# A helical minibinder against serine O-acetyltransferase

An exposed patch of greasy side chains with a polar rim poses a particular problem: a binder has to cover the nonpolar surface closely while leaving the neighbouring polar groups with water or another hydrogen-bond partner. The site here was such a patch, mostly helical, near the N-terminus of a serine O-acetyltransferase from the Terrabacteria group. The binder was an 82-residue minibinder. All structures and changes in binding described below came from computation, not measurement.

Target sequence: MNAIEHLIGFRNSIPKPFRRFITFLIQLYGADIPQTTQIGRNVRFPHNATGTVLHPNVVIKENCVIYQNVTIGRSDVEKPFTGDFELVIEEGCIVGAGAKILAAQGKPLHVGKKSMIGANAVLLCSTGDNEVWAGVPARKVGMRNQGN

Starting binder: SYLMAAMINAKIEAIPARLRRQMREEDRLVSELKSSGGKNEKELKAKIAAAGGEISASLKELLVALAQIDAVNDEIEAMNNQ

The two are predicted to dock like this:
């Protein structure tokens, strides 16, 4: 586990008044990972999440790998936040370096279980499970673990 | 070396546990101060300040240990990729 992974886990284990100090330490690493962002167990952040920005209301399920320079948040940035925002990275996903996963309010976005989002991809809609998506805008380009 | 990694990992497991105890104790002292109605205020404030100092020292130790483990993990990864 790297420093960011330890800090995220530690932040969840301490009383709430102290959590903002740990959030500040995470920011010194160059990552924006709010204490309200729900991060499941065994989520990895290679390169100490350098340049990664996560929206406060994003949910990242267990066993995901979120590479550096990833943005997961809102596409409708010109509109006020209403709270009608749902973005979930289901368990076991890999989000490649520099990927942007962007949801509009009122349009839930789920990245299906064990899916892979390619480096520098811009994903604007939900995926199924075990899918590989790449490009700008991202499109399905294959499947993961398509056994014979 | 792998021995150095094991020693640093032991610190990274121990320091968070100590910090949790220290933070819970400060929380308890703050709650006691709020419920005291001013009774023992000077003593409680002094204990809270001391607890804050212990937390700050333990946080500094954690940061040093985290920087050390990142460097060692990078070294081990490089050797395994030979």
């Amino acid at each position: 586990m790297n420093a960011i992974e330890h800090l995220i886990g530690f932040r969840n284990s301490i009383p709430k008044p102290f959590r903002r100090f740990i959030t500040f330490l995470i920011q010194l690493y160059g990552a924006d990972i709010p204490q309200t962002t729900q991060i499941g167990r065994n989520v990895r952040f290679p390169h100490n999440a350098t340049g990664t920005v996560l929206h406060p209301n994003v949910v990242i399920k267990e066993n995901c790998v979120i590479y550096q320079n990833v943005t997961i948040g809102r596409s409708d940035v010109e509109k006020p936040f209403t709270g009608d925002f749902e973005l979930v990275i289901e368990e076991g996903c890999i989000v490649g370096a520099g990927a942007k996963i962007l949801a509009a309010q009122g349009k839930p976005l789920h990245v299906g279980k064990k899916s892979m989002i390619g480096a520098n991809a811009v994903l604007l809609c939900s995926t199924g499970d075990n899918e590989v998506w790449a490009g700008v805008p991202a499109r399905k380009v294959g499947m993961r673990n398509q056994g014979n | 070396s792998y021995l150095m990694a094991a020693m640093i990992n032991a610190k990274i497991e121990a320091i968070p546990a100590r910090l949790r105890r220290q933070m819970r104790e400060e929380d308890r002292l703050v709650s006691e101060l709020k419920s005291s109605g001013g009774k023992n205020e000077k003593e409680l404030k002094a204990k809270i300040a001391a607890a804050g100092g212990e937390i700050s020292a333990s946080l500094k130790e954690l940061l040093v240990a985290l920087a050390q483990i990142d460097a060692v993990n990078d070294e081990i990864e490089a050797m395994n990729n030979q």

In the starting model, binder helix 1 lay along the target's His6, Phe10, Ser13, Ile14, Pro15 and Phe18. Helix 2 ran from the target's Phe18 and Leu25 towards Ala3 and Asn48. Each round mutated the best design so far, called the reference, and was judged against it.

## Helix 2, from the target's N-terminus to Ile22

Round 1 combined Leu66Tyr, Asp70Lys and Asn73Trp. With these mutations, the predicted affinity of the binder for the target fell. Leu66 had nestled against the target's Ala3, His6 and Leu7, Asp70 had hydrogen-bonded to Asn48 and the Ala3 backbone, and Asn73 had just grazed Met1. The variant could not be placed reliably, so its contacts were unknown. Added bulk and a reversed charge were both plausible problems, but no mutation could be singled out.

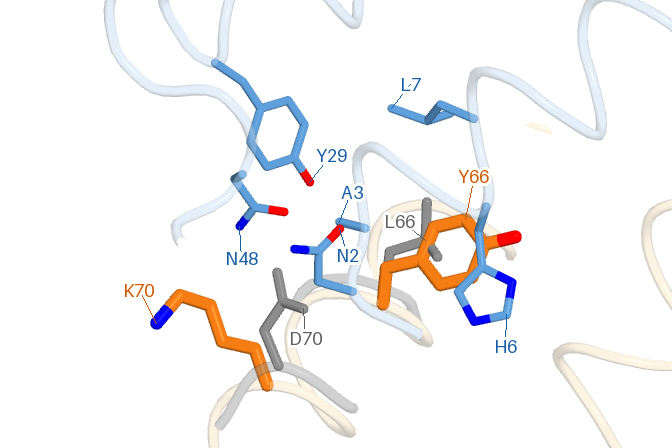
Leu66Tyr and Asp70Lys laid onto the earlier pose, with old side chains in gray, new ones in orange, and target residues Asn2, Ala3, His6, Leu7, Tyr29 and Asn48 in blue. Only one of the repeated predictions is pictured each time, with dashes for its possible hydrogen bonds; the description keeps to bonds found in a majority of the models.

Round 2 tested Leu59Phe, and the computed affinity decreased relative to the reference. The leucine had only brushed the target's Ile22. A larger ring might in principle have bridged that gap, but the model gave no trustworthy arrangement of the complex, leaving the cause unclear. The starting design remained the reference.

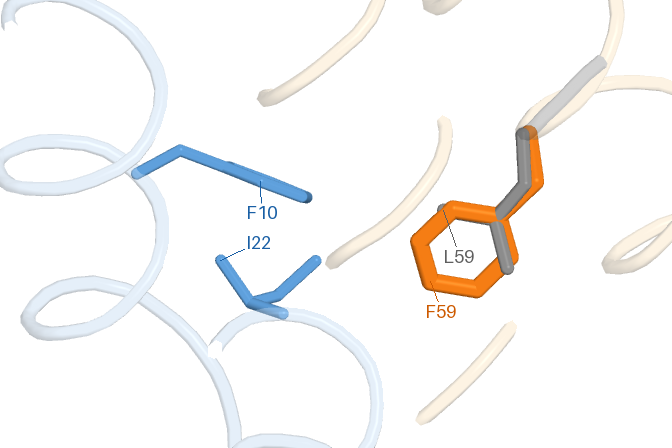
Leu59Phe beside the target's Phe10 and Ile22.

## The Pro15–Phe18 corner and the middle of the patch

In round 3, Asp27Met was predicted to bind far more strongly than the reference. The aspartate had rested against the target's Pro15 alone, whereas methionine reached Pro15, Pro17 and Phe18. These side chains offer a carboxylate no hydrogen bonds, so a flexible, nonpolar residue probably both covered them better and avoided the cost of stripping water from a charge. Binder Met23 lost its contact with Phe10, but the variant became the new reference.

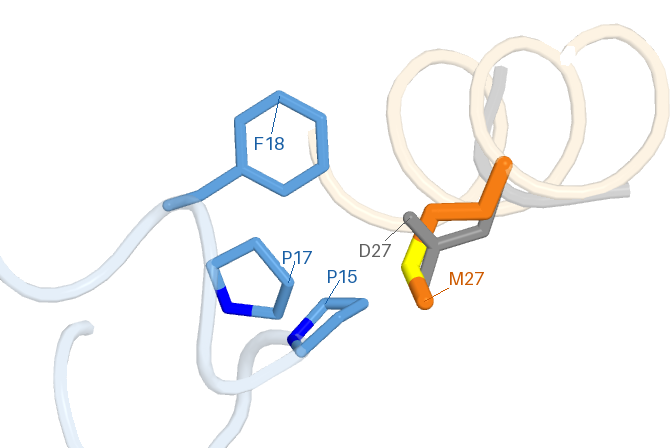
Asp27Met with the target's Pro15, Pro17 and Phe18.

With Glu26His, in round 4, the modelled affinity stayed about where it was. Both side chains leaned on the target's Phe18. Trading an acid for an aromatic ring brought no new partner and apparently no advantage, and Glu26 was kept.

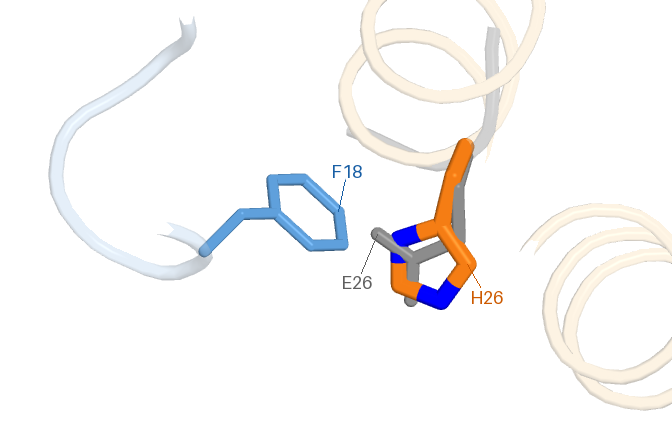
Glu26His next to the target's Phe18.

Round 5 put Leu59Phe on the binder that now carried Met27; predicted affinity dropped relative to the reference. Leucine had been at the very edge of contact with the target's Phe10 and Ile22, while phenylalanine settled against Ile22 and Leu25. Further along the helix, Asp70 stopped packing against Ala3. The ring had found suitable nonpolar neighbours, and these contacts did not clearly account for the decline.

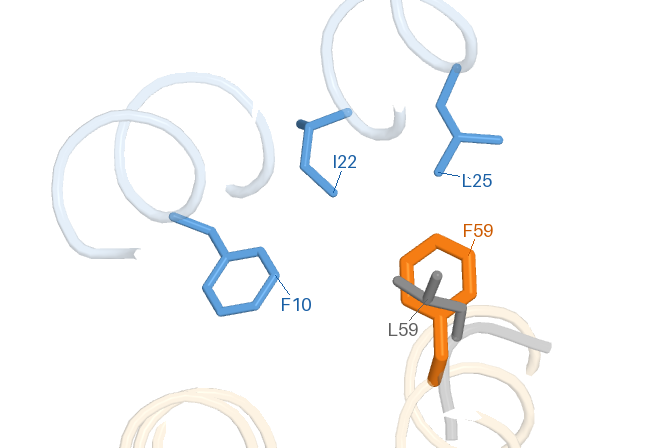
Leu59Phe among the target's Phe10, Ile22 and Leu25.

Round 6 compared Arg20Gln with the reference, and computed binding was weaker. Arginine had lain against the target's Ser13 and hydrogen-bonded to it. Glutamine also lay there, with a hydrogen bond to the Ser13 backbone. Having a hydrogen bond was evidently not the whole story: arginine's reach, geometry or positive charge may have suited this rim better. Arg20 stayed.

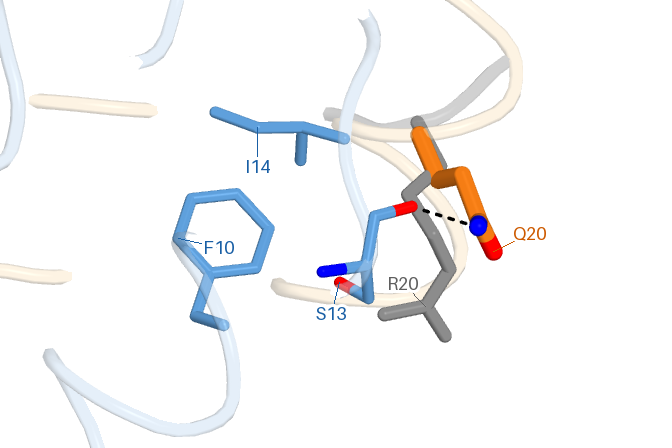
Arg20Gln near the target's Phe10, Ser13 and Ile14.

Round 7 introduced Leu19Glu, Leu59Ile and Leu66Gln together, and the expected affinity fell steeply. No dependable pose emerged. In the reference, Leu19 had covered the target's Phe10, Leu66 had sat against Ala3, His6 and Leu7, and Leu59 had made only glancing contact with Phe10 and Ile22. Putting polar groups at the well-packed positions 19 and 66 was a likely cause, although the three mutations were not separated. All were discarded.

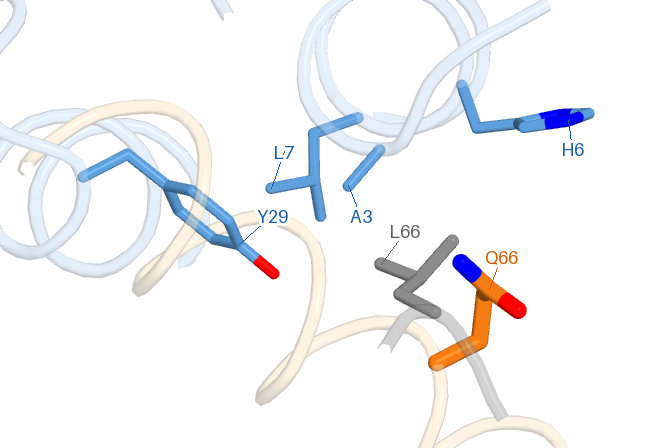
Leu66Gln laid onto the earlier pose, with the target's Ala3, His6, Leu7 and Tyr29.

## The Phe10 flank and the edges of the patch

Round 8 placed Pro16Ser on the binder, and predicted affinity increased greatly relative to the reference. Serine touched the target's Phe10, as proline had, and the gains appeared elsewhere. Binder Asn9 formed a hydrogen bond to His6, Met23 regained Phe10, and Leu59 came to rest on Phe21. Proline lacks a backbone NH and disrupts helices, so replacing it may have let helix 1 relax and the whole binder seat better. This variant took over as the reference.

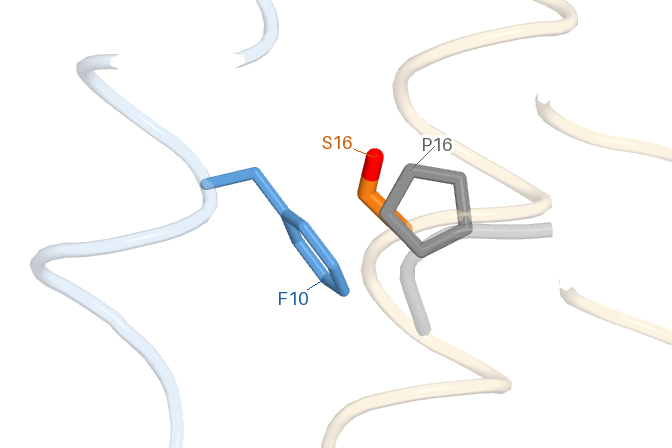
Pro16Ser against the target's Phe10.

In round 9, Glu26Tyr and the reference were computed to be roughly equivalent. By now the glutamate only skimmed the target's Phe18, and tyrosine made fuller contact with it. As with histidine, an aromatic ring here brought no clear benefit, perhaps because the position lay at the margin of the patch. The mutation was not adopted.

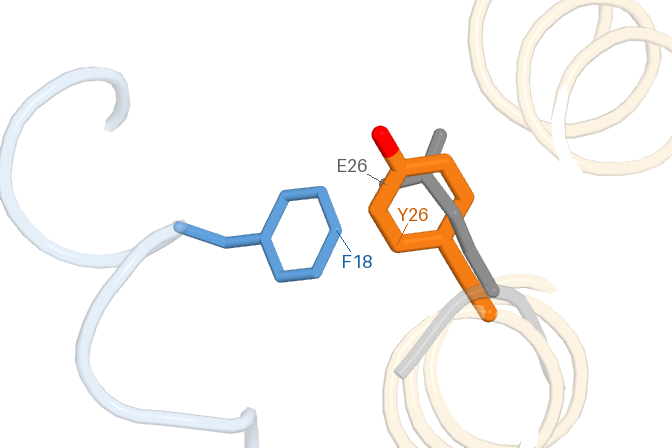
Glu26Tyr beside the target's Phe18.

With Asp70Asn, in round 10, the predicted affinity fell sharply. Aspartate had packed against the target's Ala3 and hydrogen-bonded to its backbone and to Asn48. Asparagine kept none of this and turned up against Phe18, at the other end of the site, which pointed to a different placement of the binder. The two side chains are nearly the same size, but the amide has no charge and swaps an acceptor oxygen for a donor. The carboxylate therefore seemed to help fix the binder's position, and it was retained.

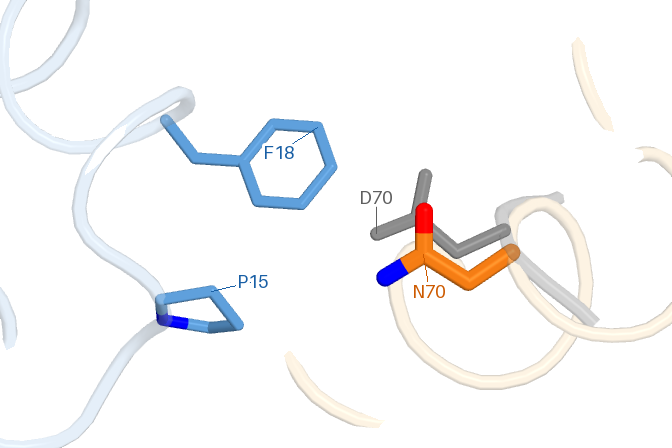
Asp70Asn, with the old binder laid onto the new pose, near the target's Pro15 and Phe18.

Round 11 tried Leu59Phe in the Ser16 background; modelled affinity approximately matched the reference. The phenylalanine exchanged leucine's contact with the target's Phe21 for one with Ile22, in effect trading one nonpolar partner for another. Asp70 again came away from Ala3, this time without an evident penalty, so that loss was a poor explanation for round 5. Leu59 was kept.

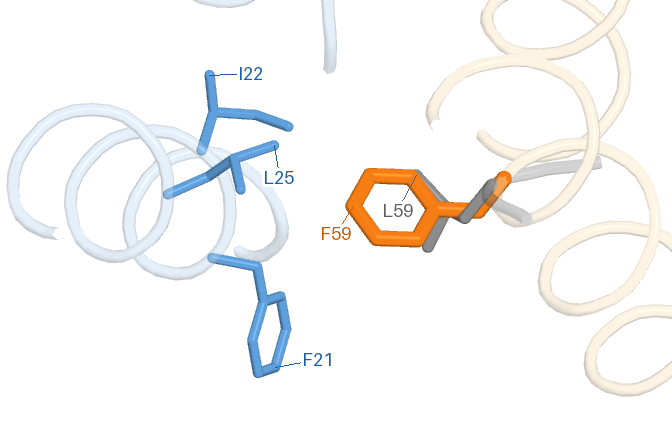
Leu59Phe with the target's Phe21, Ile22 and Leu25.

Round 12 set Arg24Lys against the reference, and predicted binding was about the same. Arginine had passed lightly by the target's Ser13 and Pro15, and lysine by Pro15 only. A swap that preserved the charge at such a peripheral position probably had little to disturb. The reference was unchanged.

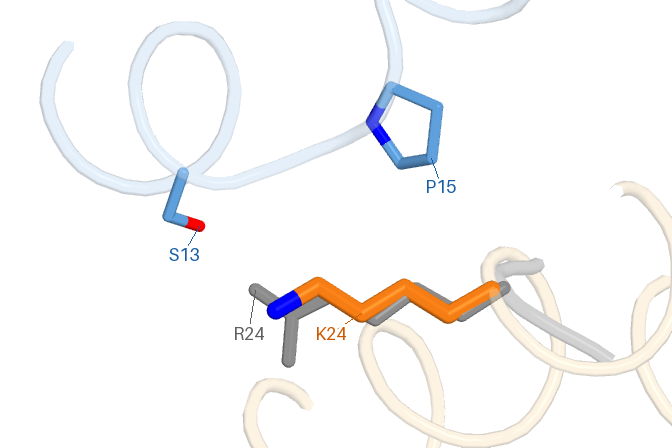
Arg24Lys near the target's Ser13 and Pro15.

With Met23Phe, in round 13, the computed affinity dropped by a wide margin. Phenylalanine met the same target residues as methionine: Phe10, Ile14, Pro15 and Phe18. On helix 2, however, Ile55 lost its contact with Phe18. Methionine can bend to fit an irregular hollow, whereas a rigid ring may have propped the surfaces apart. An unchanged set of neighbours did not guarantee an equally good fit, and Met23 stayed.

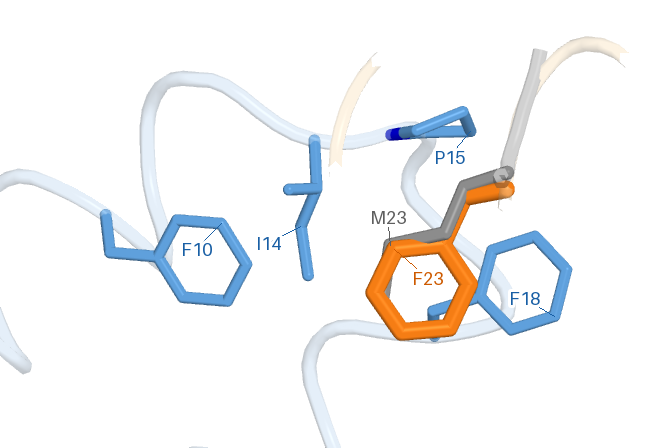
Met23Phe surrounded by the target's Phe10, Ile14, Pro15 and Phe18.

Round 14 put Glu26Asn on the binder; expected affinity was level with the reference. Asparagine touched the target's Phe18 more fully than glutamate had, while Asp70 no longer packed against Ala3. Acid, amide and aromatic side chains had now performed alike at position 26, suggesting that it contributed little. Glutamate was retained.

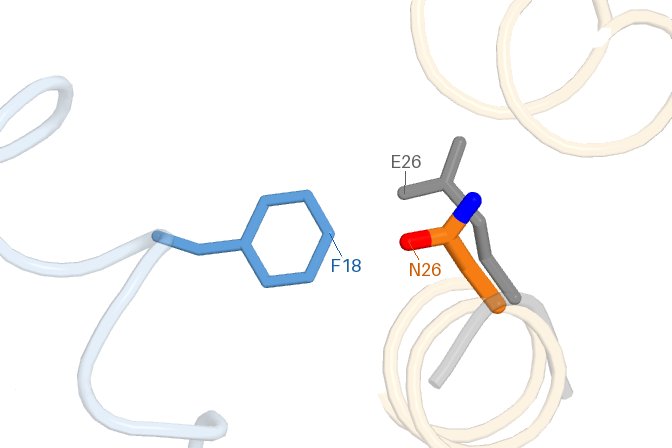
Glu26Asn next to the target's Phe18.

## The His6 end and the Leu25 side

Round 15 compared Ser16Lys, Glu26Tyr and Ile69Leu together with the reference, and predicted binding was stronger. Lysine kept the contact with the target's Phe10 and added a hydrogen bond to His6, a good use of a greasy stem with a polar tip. Tyr26 lay on Phe18, and Leu69 packed against Asn2, where isoleucine had only brushed Met1 and Ala3.

The contacts along helix 2 shifted too. Leu66 left His6, and Asp70 gave up Ala3 to pack against and hydrogen-bond with Tyr29, while still holding Asn48. Glu26Tyr alone had been neutral on this same reference, so the gain probably involved the other mutations or the combination, but it could not be assigned further. All three passed into the new reference.

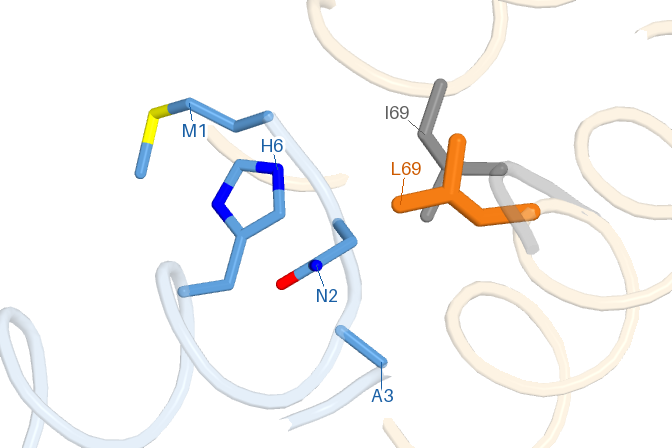
Ile69Leu with the target's Met1, Asn2, Ala3 and His6.

With Leu63Val, in round 16, the modelled affinity hardly moved. The shorter, branched valine still reached the target's Leu25, although binder Met23 slipped off Phe10. Either aliphatic side chain appeared adequate here, and Leu63 was left in place.

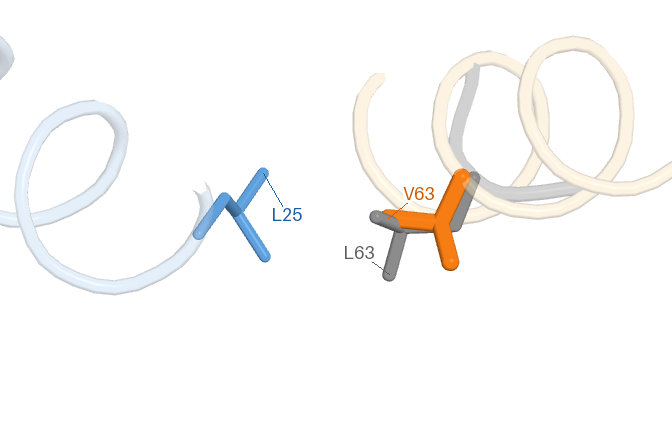
Leu63Val against the target's Leu25.

Round 17 returned to Leu59Phe; predicted affinity was close to that of the reference. The ring packed against the target's Ile22 and Leu25 in place of leucine's Phe21, and Met23 lost Phe10. The same ring contacts had accompanied a decline in round 5, so the effect seemed to depend on the rest of the binder. Phenylalanine had helped in no background and was not adopted.

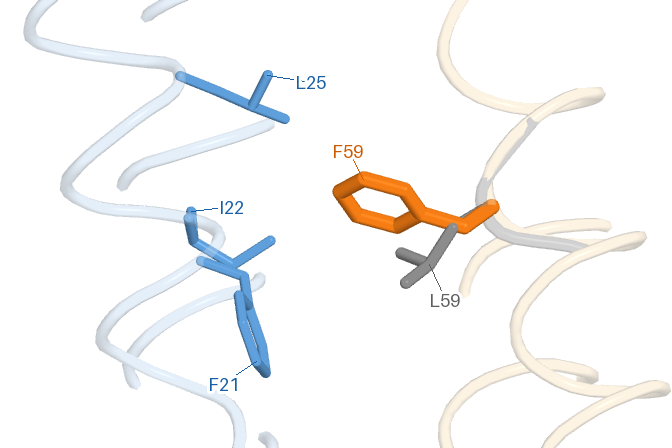
Leu59Phe alongside the target's Phe21, Ile22 and Leu25.

## The complete interface

The best design was the round 15 variant, which differed from the start by Pro16Lys, Glu26Tyr, Asp27Met and Ile69Leu. It was predicted to bind far better than the starting binder, with a confidently modelled interface.

Final binder: SYLMAAMINAKIEAIKARLRRQMREYMRLVSELKSSGGKNEKELKAKIAAAGGEISASLKELLVALAQLDAVNDEIEAMNNQ

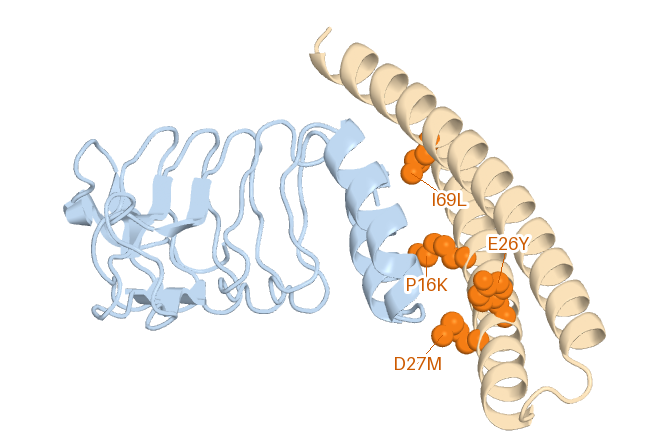
The whole final complex, with the target in pale blue, the binder in pale orange and the side chains that differ from the start as orange spheres.

The predictions favored flexible, nonpolar cover for the centre of the site: binder Met23 among the target's Phe10, Ile14, Pro15 and Phe18, and Met27 over Pro15, Pro17 and Phe18. Aliphatic residues completed the layer, with Leu19 and Leu62 on Phe10, Ile55 on Phe18, Leu59 on Phe21, Leu63 on Leu25, and Leu66 on Ala3 and Leu7. At the rim, they favored Arg20 by the target's Ser13, the Asp70 carboxylate by Asn48 and Tyr29, and serine or lysine at position 16, with Lys16 and Asn9 reaching His6. Binder positions 24, 26 and 63 tolerated the alternatives tried.

The models argued against proline at binder position 16, aspartate at 27, a rigid ring at 23, and amides at 20 or 70. Phenylalanine at 59 was neutral at best. Polar replacements for Leu19 and Leu66, and added bulk at 66 and 73, also looked unfavorable, though they were tested only in combinations.